Target sequence: MSQKPSRLSSPIDFDAPGKQCDYVRLPHSVHRSAYGWLPIPIVCIRNGDGPTVLLMSGTHGDEYEGQVTLTKLVNQLEADDINGRLIILPMANFPAAKAGLRTSPIDELNLNRVYPGDPDGLPTMQIAYYIETVLMEMADYGLDLHSGGRHCTTSPARLVQAAQIAMELRLENS

Starting binder sequence: MSLKEKLKKKEGVKSKKVGDLEIFAFPIKDNYLEVYAFDENGNFIEFTIFGKKEFEEIFEKAVEIAKTLNEK

A model of the two together, with the target as the first chain:
Amino acid sequence: MSQKPSRLSSPIDFDAPGKQCDYVRLPHSVHRSAYGWLPIPIVCIRNGDGPTVLLMSGTHGDEYEGQVTLTKLVNQLEADDINGRLIILPMANFPAAKAGLRTSPIDELNLNRVYPGDPDGLPTMQIAYYIETVLMEMADYGLDLHSGGRHCTTSPARLVQAAQIAMELRLENS
Amino acid sequence: MSLKEKLKKKEGVKSKKVGDLEIFAFPIKDNYLEVYAFDENGNFIEFTIFGKKEFEEIFEKAVEIAKTLNEK
């Protein structure tokens, strides 16, 4: 039995090899008719037949460390560096991330509290629904990085290793 | 009550000490674990991991990932 489709869309072809950087498009029409949708940055990197891993941050917009680290990872990583499909969502609640807020300024919702979302709900609920029914459905594993302030900072190199572990790839050297 | 003490009371929590890390994981819904990894100084990382696997397999994966993320 299929679920109701998400209203969100993206030009990303998740089956294509290579590195694609684009947006998930959240339909959103406010009093300003010039805006037809809100962008949520997304990257898909695919090489070979390995498993799919979803890396997310920015579930809370005021937790910057994961967002910065995933953005650096996107800039450093190329398709030849992986075997599988890596989907990166560095600012999952983009309205909140843009504003630097824990919750979205559009609907006051905490993305982390609204899973599995609602395709007909408020914007944050629609984001959760897309993540749940489209992205997580493709993923064999996923990580959502949280930073509440005083935890250890991680690096892009460590995230590559963590993604390799989640993709069930073995490190070449011990 | 400290964060670590609150985590020990979470329903379904599982913990493991690996070297200098103390790792706590608890289910928040089917196939989703919230994970905290504390170092010897009480600093911690937090992440959610999910997968199409049973709790024990996701937990062991979470432990491996937490070790990697805490290396400097």
């Amino acid at each position: 039995m299929s679920q109701k489709p998400s209203r969100l869309s993206s030009p990303i072809d998740f089956d294509a090899p290579g590195k694609q950087c684009d947006y998930v498009r959240l339909p959103h029409s406010v009093h300003r008719s010039a805006y037809g949708w809100l962008p949520i940055p997304i990257v898909c990197i695919r090489n070979g037949d390995g498993p799919t891993v979803l890396l997310m941050s920015g579930t809370h917009g005021d937790e910057y460390e994961g967002q910065v680290t995933l953005t650096k990872l996107v800039n450093q990583l190329e398709a030849d560096d992986i075997n599988g499909r890596l989907i990166i969502l560095p600012m999952a609640n983009f309205p909140a991330a843009k504003a630097g807020l824990r919750t979205s300024p559009i609907d006051e919702l905490n993305l982390n509290r609204v899973y599995p979302g609602d395709p007909d709900g408020l914007p944050t609920m629609q984001i959760a629904y897309y993540i749940e029914t489209v992205l997580m459905e493709m993923a064999d594993y996923g990580l959502d990085l949280h930073s509440g302030g005083r935890h250890c900072t991680t690096s892009p190199a460590r995230l590559v290793q963590a993604a390799q572990i989640a993709m069930e790839l073995r490190l070449e050297n011990s | 009550m400290s964060l670590k003490e609150k985590l020990k009371k979470k329903e379904g929590v599982k913990s493991k000490k690996v070297g200098d890390l103390e790792i706590f994981a608890f289910p928040i819904k089917d196939n989703y674990l919230e994970v905290y990894a504390f170092d010897e100084n009480g600093n911690f990382i937090e992440f959610t991991i999910f997968g199409k696997k049973e709790f024990e397999e996701i937990f062991e994966k979470a432990v491996e990932i937490a070790k990697t993320l805490n290396e400097k």

The target was a succinylglutamate desuccinylase/aspartoacylase catalytic domain-containing protein from Pseudomonadota, and the binder a 72-residue minibinder. The site centred on target strand Y141–L145, flanked by loop H146–T154 and helical residues around E132–E137 and R158–A166. The binder's fourth strand paired with the target backbone, while its second helix lay against R158–I165. All structures and outcomes here were computed, not measured.

The first candidate was F50Y, on the binder's pairing strand, where F50 touched target L54, M136, A139, Y141 and G142. Its predicted effect on target engagement was negligible, and it was not kept. Y50 touched fewer neighbours but held the backbone bond to G142 and hydrogen-bonded to the M136 backbone, perhaps an even trade.

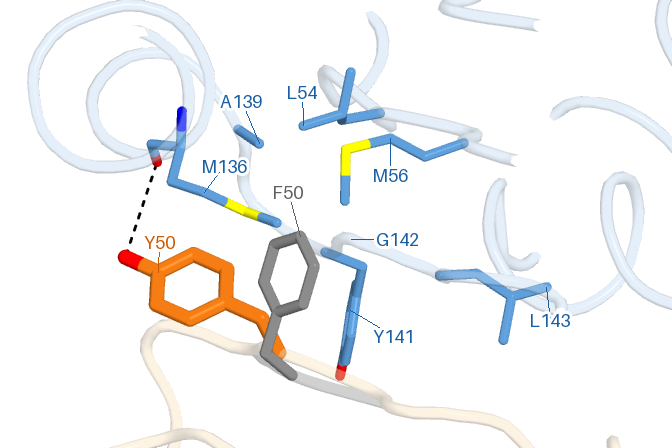
F50Y near target M136, Y141 and G142, with the old side chain gray, the new one orange and target residues blue. In every panel, a dashed line is a polar contact in that particular model; the text goes by what most predictions agree on, which may be fewer bonds.

F50I put a branched aliphatic side chain among the same target neighbours. It was likely a setback and was dropped. I50 retained M136 and G142 but gained no hydrogen bond, and binder F44 lost its backbone bond to target C152. This spot seemed to suit an aromatic ring better.

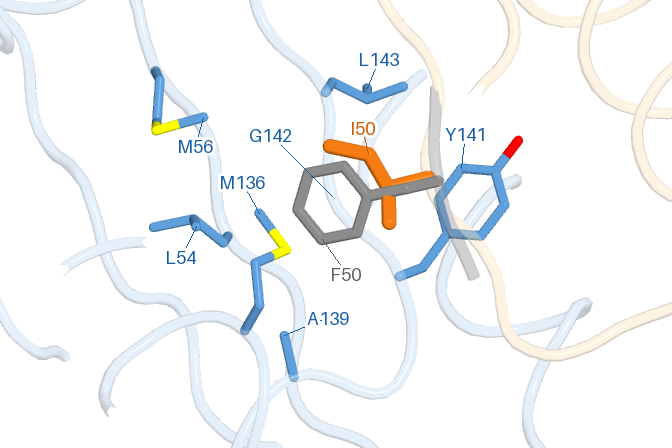
F50I near target M136, Y141 and G142.

K29R changed a lysine on the binder's second strand that formed a salt bridge with target E132. It produced tighter predicted binding and became the best design so far. R29 kept the bridge and also lay against target Y115, probably because its long, flat-ended side chain could serve both the acid and the ring.

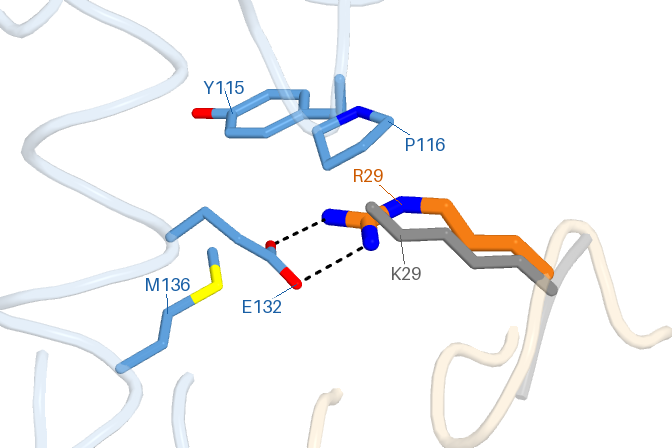
K29R near target Y115 and E132.

T48I replaced a binder threonine that paired with the target D144 backbone and hydrogen-bonded to H146. Following it, the binder was predicted to bind more strongly, and it was carried forward. I48 kept the pairing and rested against H146, while binder K52 gained a bond to the target A139 backbone. Nonpolar contact apparently served better here than the hydroxyl.

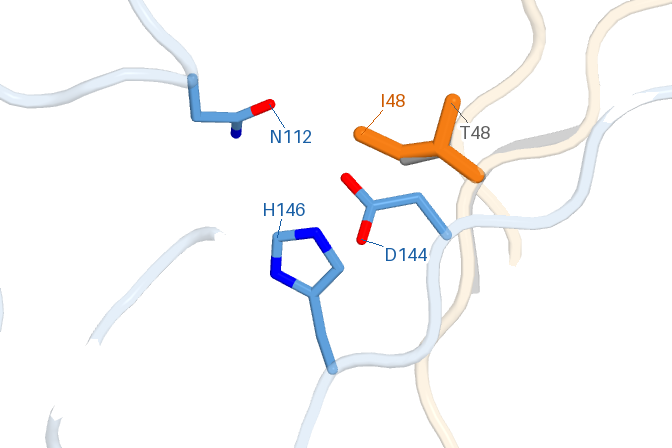
T48I near target D144 and H146.

F47E altered the middle of the pairing strand, where F47 sat on target L143 and L145. After it, the binder likely bound far more loosely, and it was discarded. No reliable bound arrangement emerged, plausibly because a charge was costly to bury against leucines.

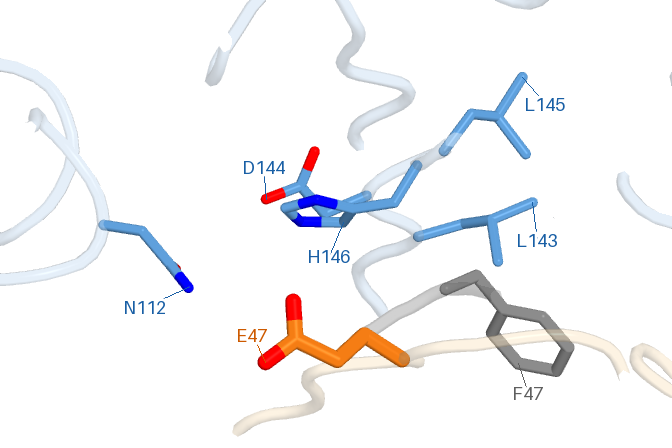
F47E near target L143 and L145.

F44M changed a binder residue modelled here against target H151, with backbone bonds to R150, H151 and C152. Predicted engagement was comparable to the best design so far, which stood. M44 only grazed the loop, suggesting that those bonds contributed little.

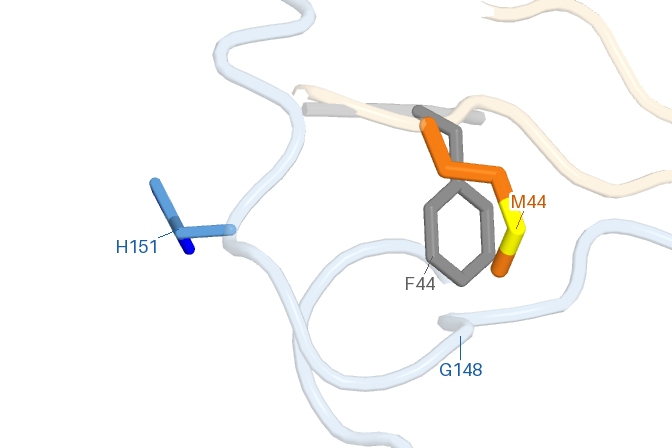
F44M near target G148 and H151.

E46S shortened a binder side chain that lay against target H146 while the two backbones paired. It was likely a step backward and was not kept. S46 preserved the pairing but lost the side-chain contact, so reaching the histidine probably mattered.

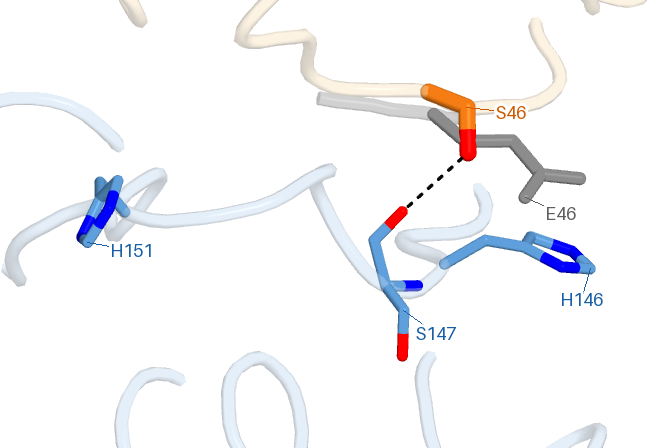
E46S near target H146 and S147.

I45V trimmed the binder isoleucine touching target C152. The result was weaker predicted binding, and I45 stayed. V45 left C152 and merely brushed T154, while binder L69 lost target L159. The extra carbon may have helped fill the space between strand and helix.

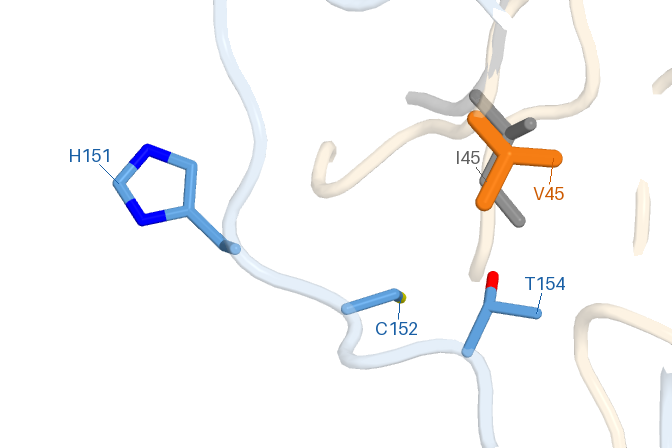
I45V near target C152 and T154.

F47L+K72R changed the binder ring on target L143 and L145 along with the terminal lysine, which lightly touched T153 and R158. This binder was predicted to bind much more weakly and was set aside. It shifted position, L47 only skimmed the target strand, and R72 found no lasting partner. Lost bulk at 47 was a plausible cause, though neither substitution was tested alone.

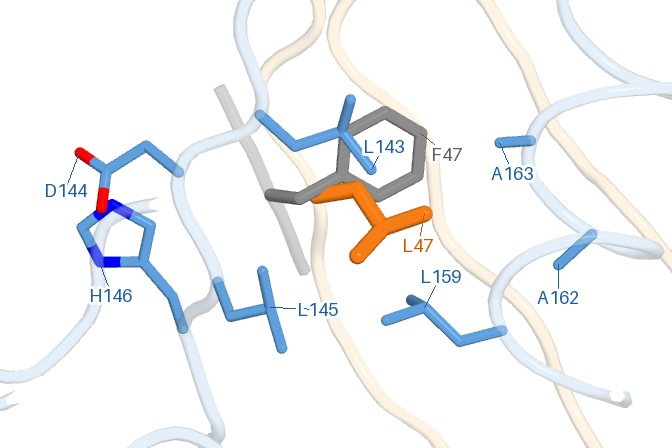
F47L near target L143, L145 and L159.

Y32N+F47N replaced binder Y32, which hydrogen-bonded to target E132 and touched M136, and again the ring on L143 and L145. The binder likely bound far more loosely, and the pair was dropped. No dependable complex was predicted. Small polar residues presumably left nonpolar surface uncovered, but their separate effects were unknown.

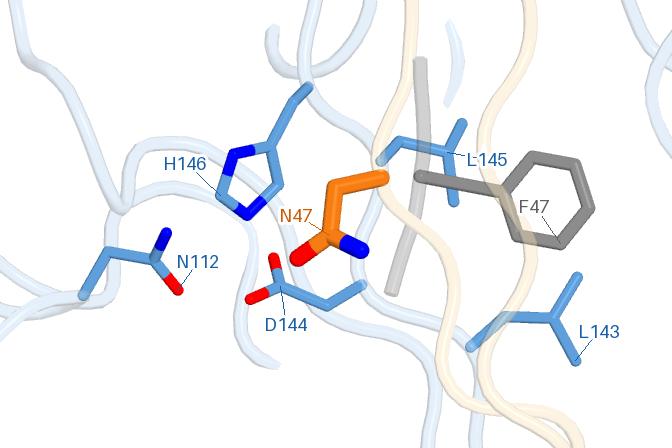
F47N near target L143 and L145.

L69P fell late in the binder's second helix, where L69 touched target T154, R158, L159 and A162 and made a backbone bond to T154. Predicted engagement fell sharply, and L69 was retained. The binder moved, and P69 held no stable contact. Proline probably both removed the leucine's packing and disturbed the helix.

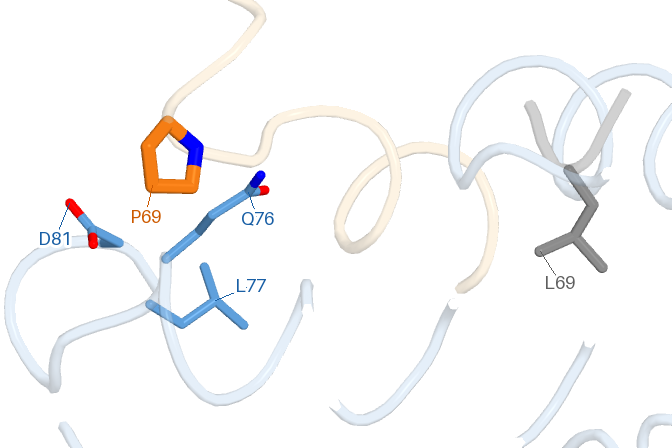
L69P near target Q76, L77 and D81, with the earlier binder laid onto the new pose.

F44Y+F50Y added a hydroxyl to the binder ring at target loop R150–C152 and to the one against M136, Y141 and G142. The pair was likely an improvement and became the best design so far. Y44 gave up the backbone bonds and settled on target G148 and G149, whose lack of side chains could let a ring lie close. Y50 again bonded to the M136 backbone, and binder N43 and I65 gained target R150 and A166, respectively. F50Y had been neutral in an earlier background and F44Y was never tried alone, so the credit belonged to the pair.

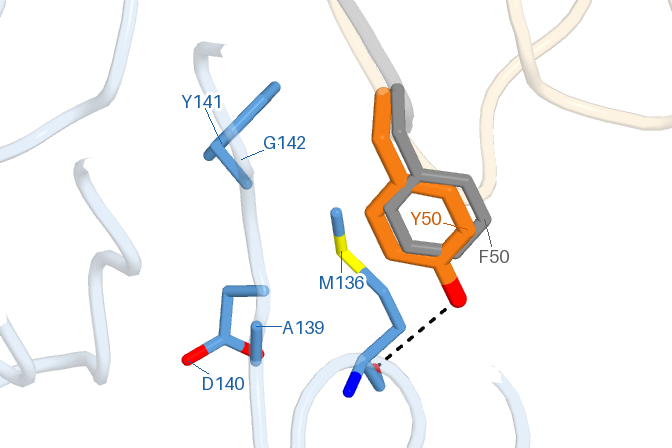
F50Y near target M136, Y141 and G142.

G51F enlarged a binder loop glycine in slight contact with target D140 and Y141. It produced much weaker predicted binding and was discarded. F51 only grazed D140, the binder shifted, and Y50 lost its bond to M136. The turn may have needed glycine's small size or backbone freedom.

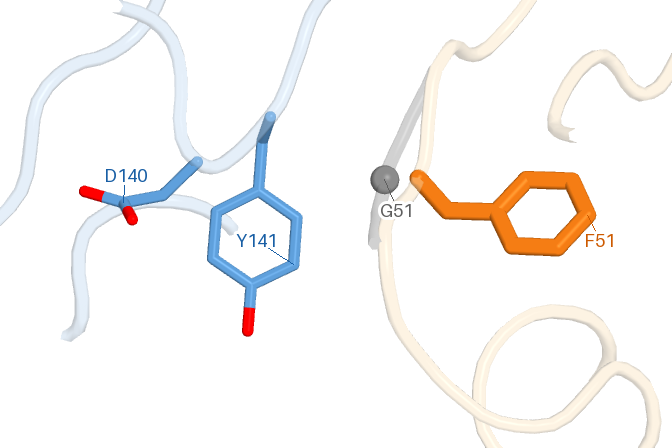
G51F near target D140 and Y141.

N70Q lengthened a residue in the binder's second helix that hardly reached target C152. The binder was predicted to bind about as strongly as before, and N70 stayed. Q70 just brushed H151 instead, as might be expected of a peripheral position.

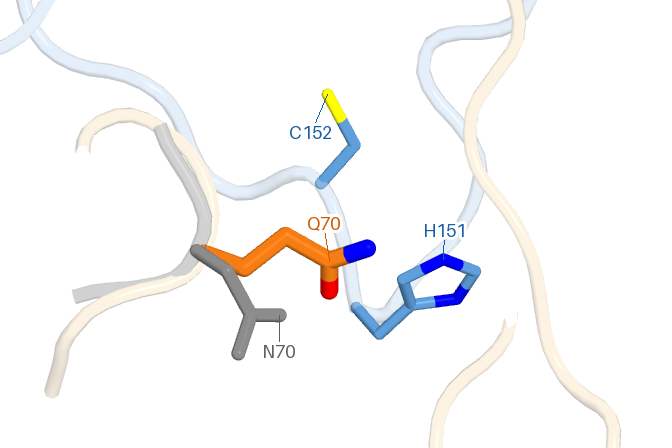
N70Q near target H151 and C152.

L69D put an acid in place of the binder leucine on target R158, L159 and A162. The binder likely bound far more loosely, and the substitution was dropped. The complex rearranged, with D69 only skimming T153 and forming no salt bridge to R158. Together with the proline result, this suggested a need for nonpolar bulk on an intact helix.

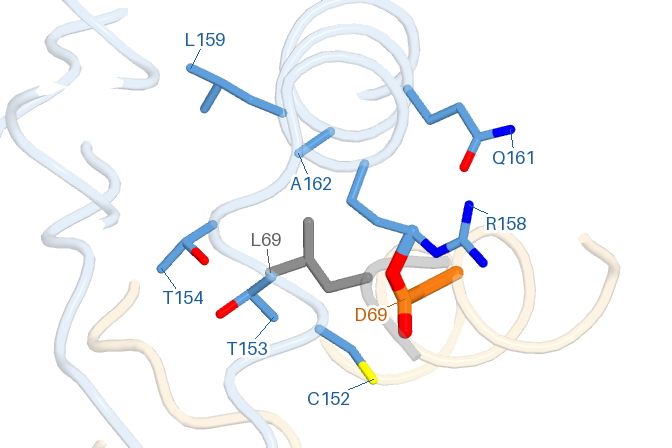
L69D near target R158, L159 and A162.

Y44H+I58F changed the binder tyrosine on target G148 and G149 and a helix isoleucine that scarcely touched Y141. Predicted engagement was greatly reduced, and neither was kept. H44 only grazed the loop, F58 had no consistent target contact, and binder K61 and I65 lost target Y141 and L143, respectively. The larger F58 may have displaced the helix, but the pairing left the cause unresolved.

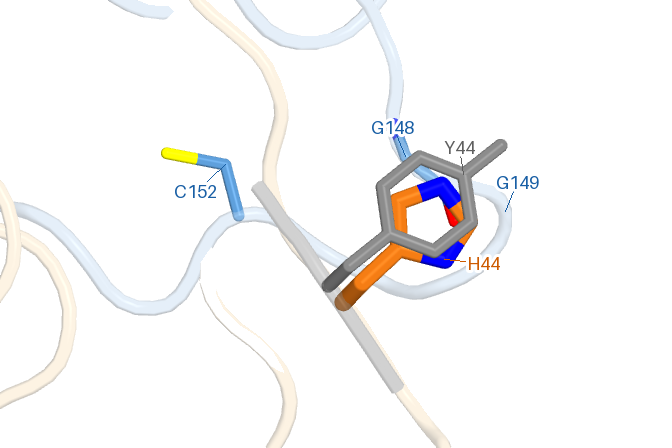
Y44H near target G148 and G149.

E46N+Y50I changed the binder glutamate on target H146 and the tyrosine on M136, Y141 and G142. It was likely a large setback and was not adopted. N46 kept the H146 contacts, whereas I50 lost Y141 and the bond to M136. That echoed the earlier isoleucine result, though a contribution from E46N could not be excluded.

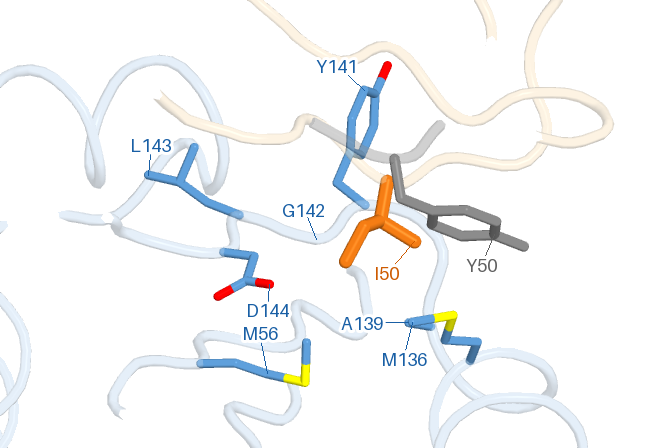
Y50I near target M136, Y141 and G142.

The best design overall carried K29R+F44Y+T48I+F50Y. It was predicted to bind far better than the start, with a confidently modelled interface.

Final binder sequence: MSLKEKLKKKEGVKSKKVGDLEIFAFPIRDNYLEVYAFDENGNYIEFIIYGKKEFEEIFEKAVEIAKTLNEK

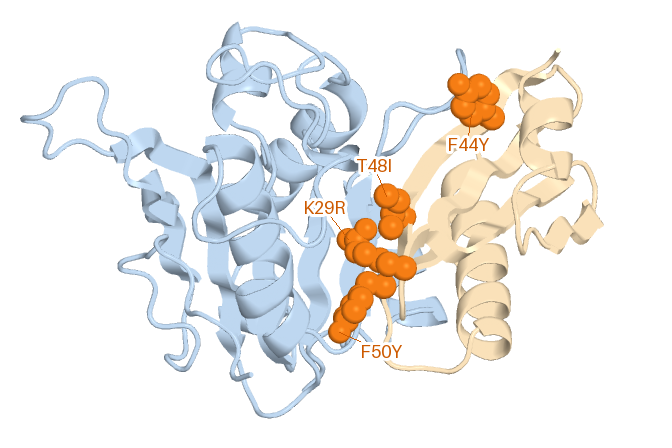
The final complex, with the target pale blue, the binder pale orange and the side chains that differ from the start as orange spheres.

For this target, the predictions favored a binder strand paired through positions 46, 48 and 50 with target H146, D144 and G142. Along it, they favored isoleucine at 45 against C152, a side chain at 46 long enough to reach H146, phenylalanine at 47 over L143, isoleucine rather than threonine at 48, and an aromatic ring at 50 against M136. Tyrosines at 44 and 50 helped as a pair. Beyond the strand, they favored arginine at 29 for target E132 and Y115, and leucine at 69 against R158, L159 and A162. Binder Y32 and I65 also contributed contacts but were never varied alone.

The predictions disfavored acids at 47 or 69, proline at 69, bulk at 51, shorter side chains such as valine at 45 or serine at 46, and isoleucine at 50. Every candidate that gave up F47 or L69 was predicted to bind far more weakly.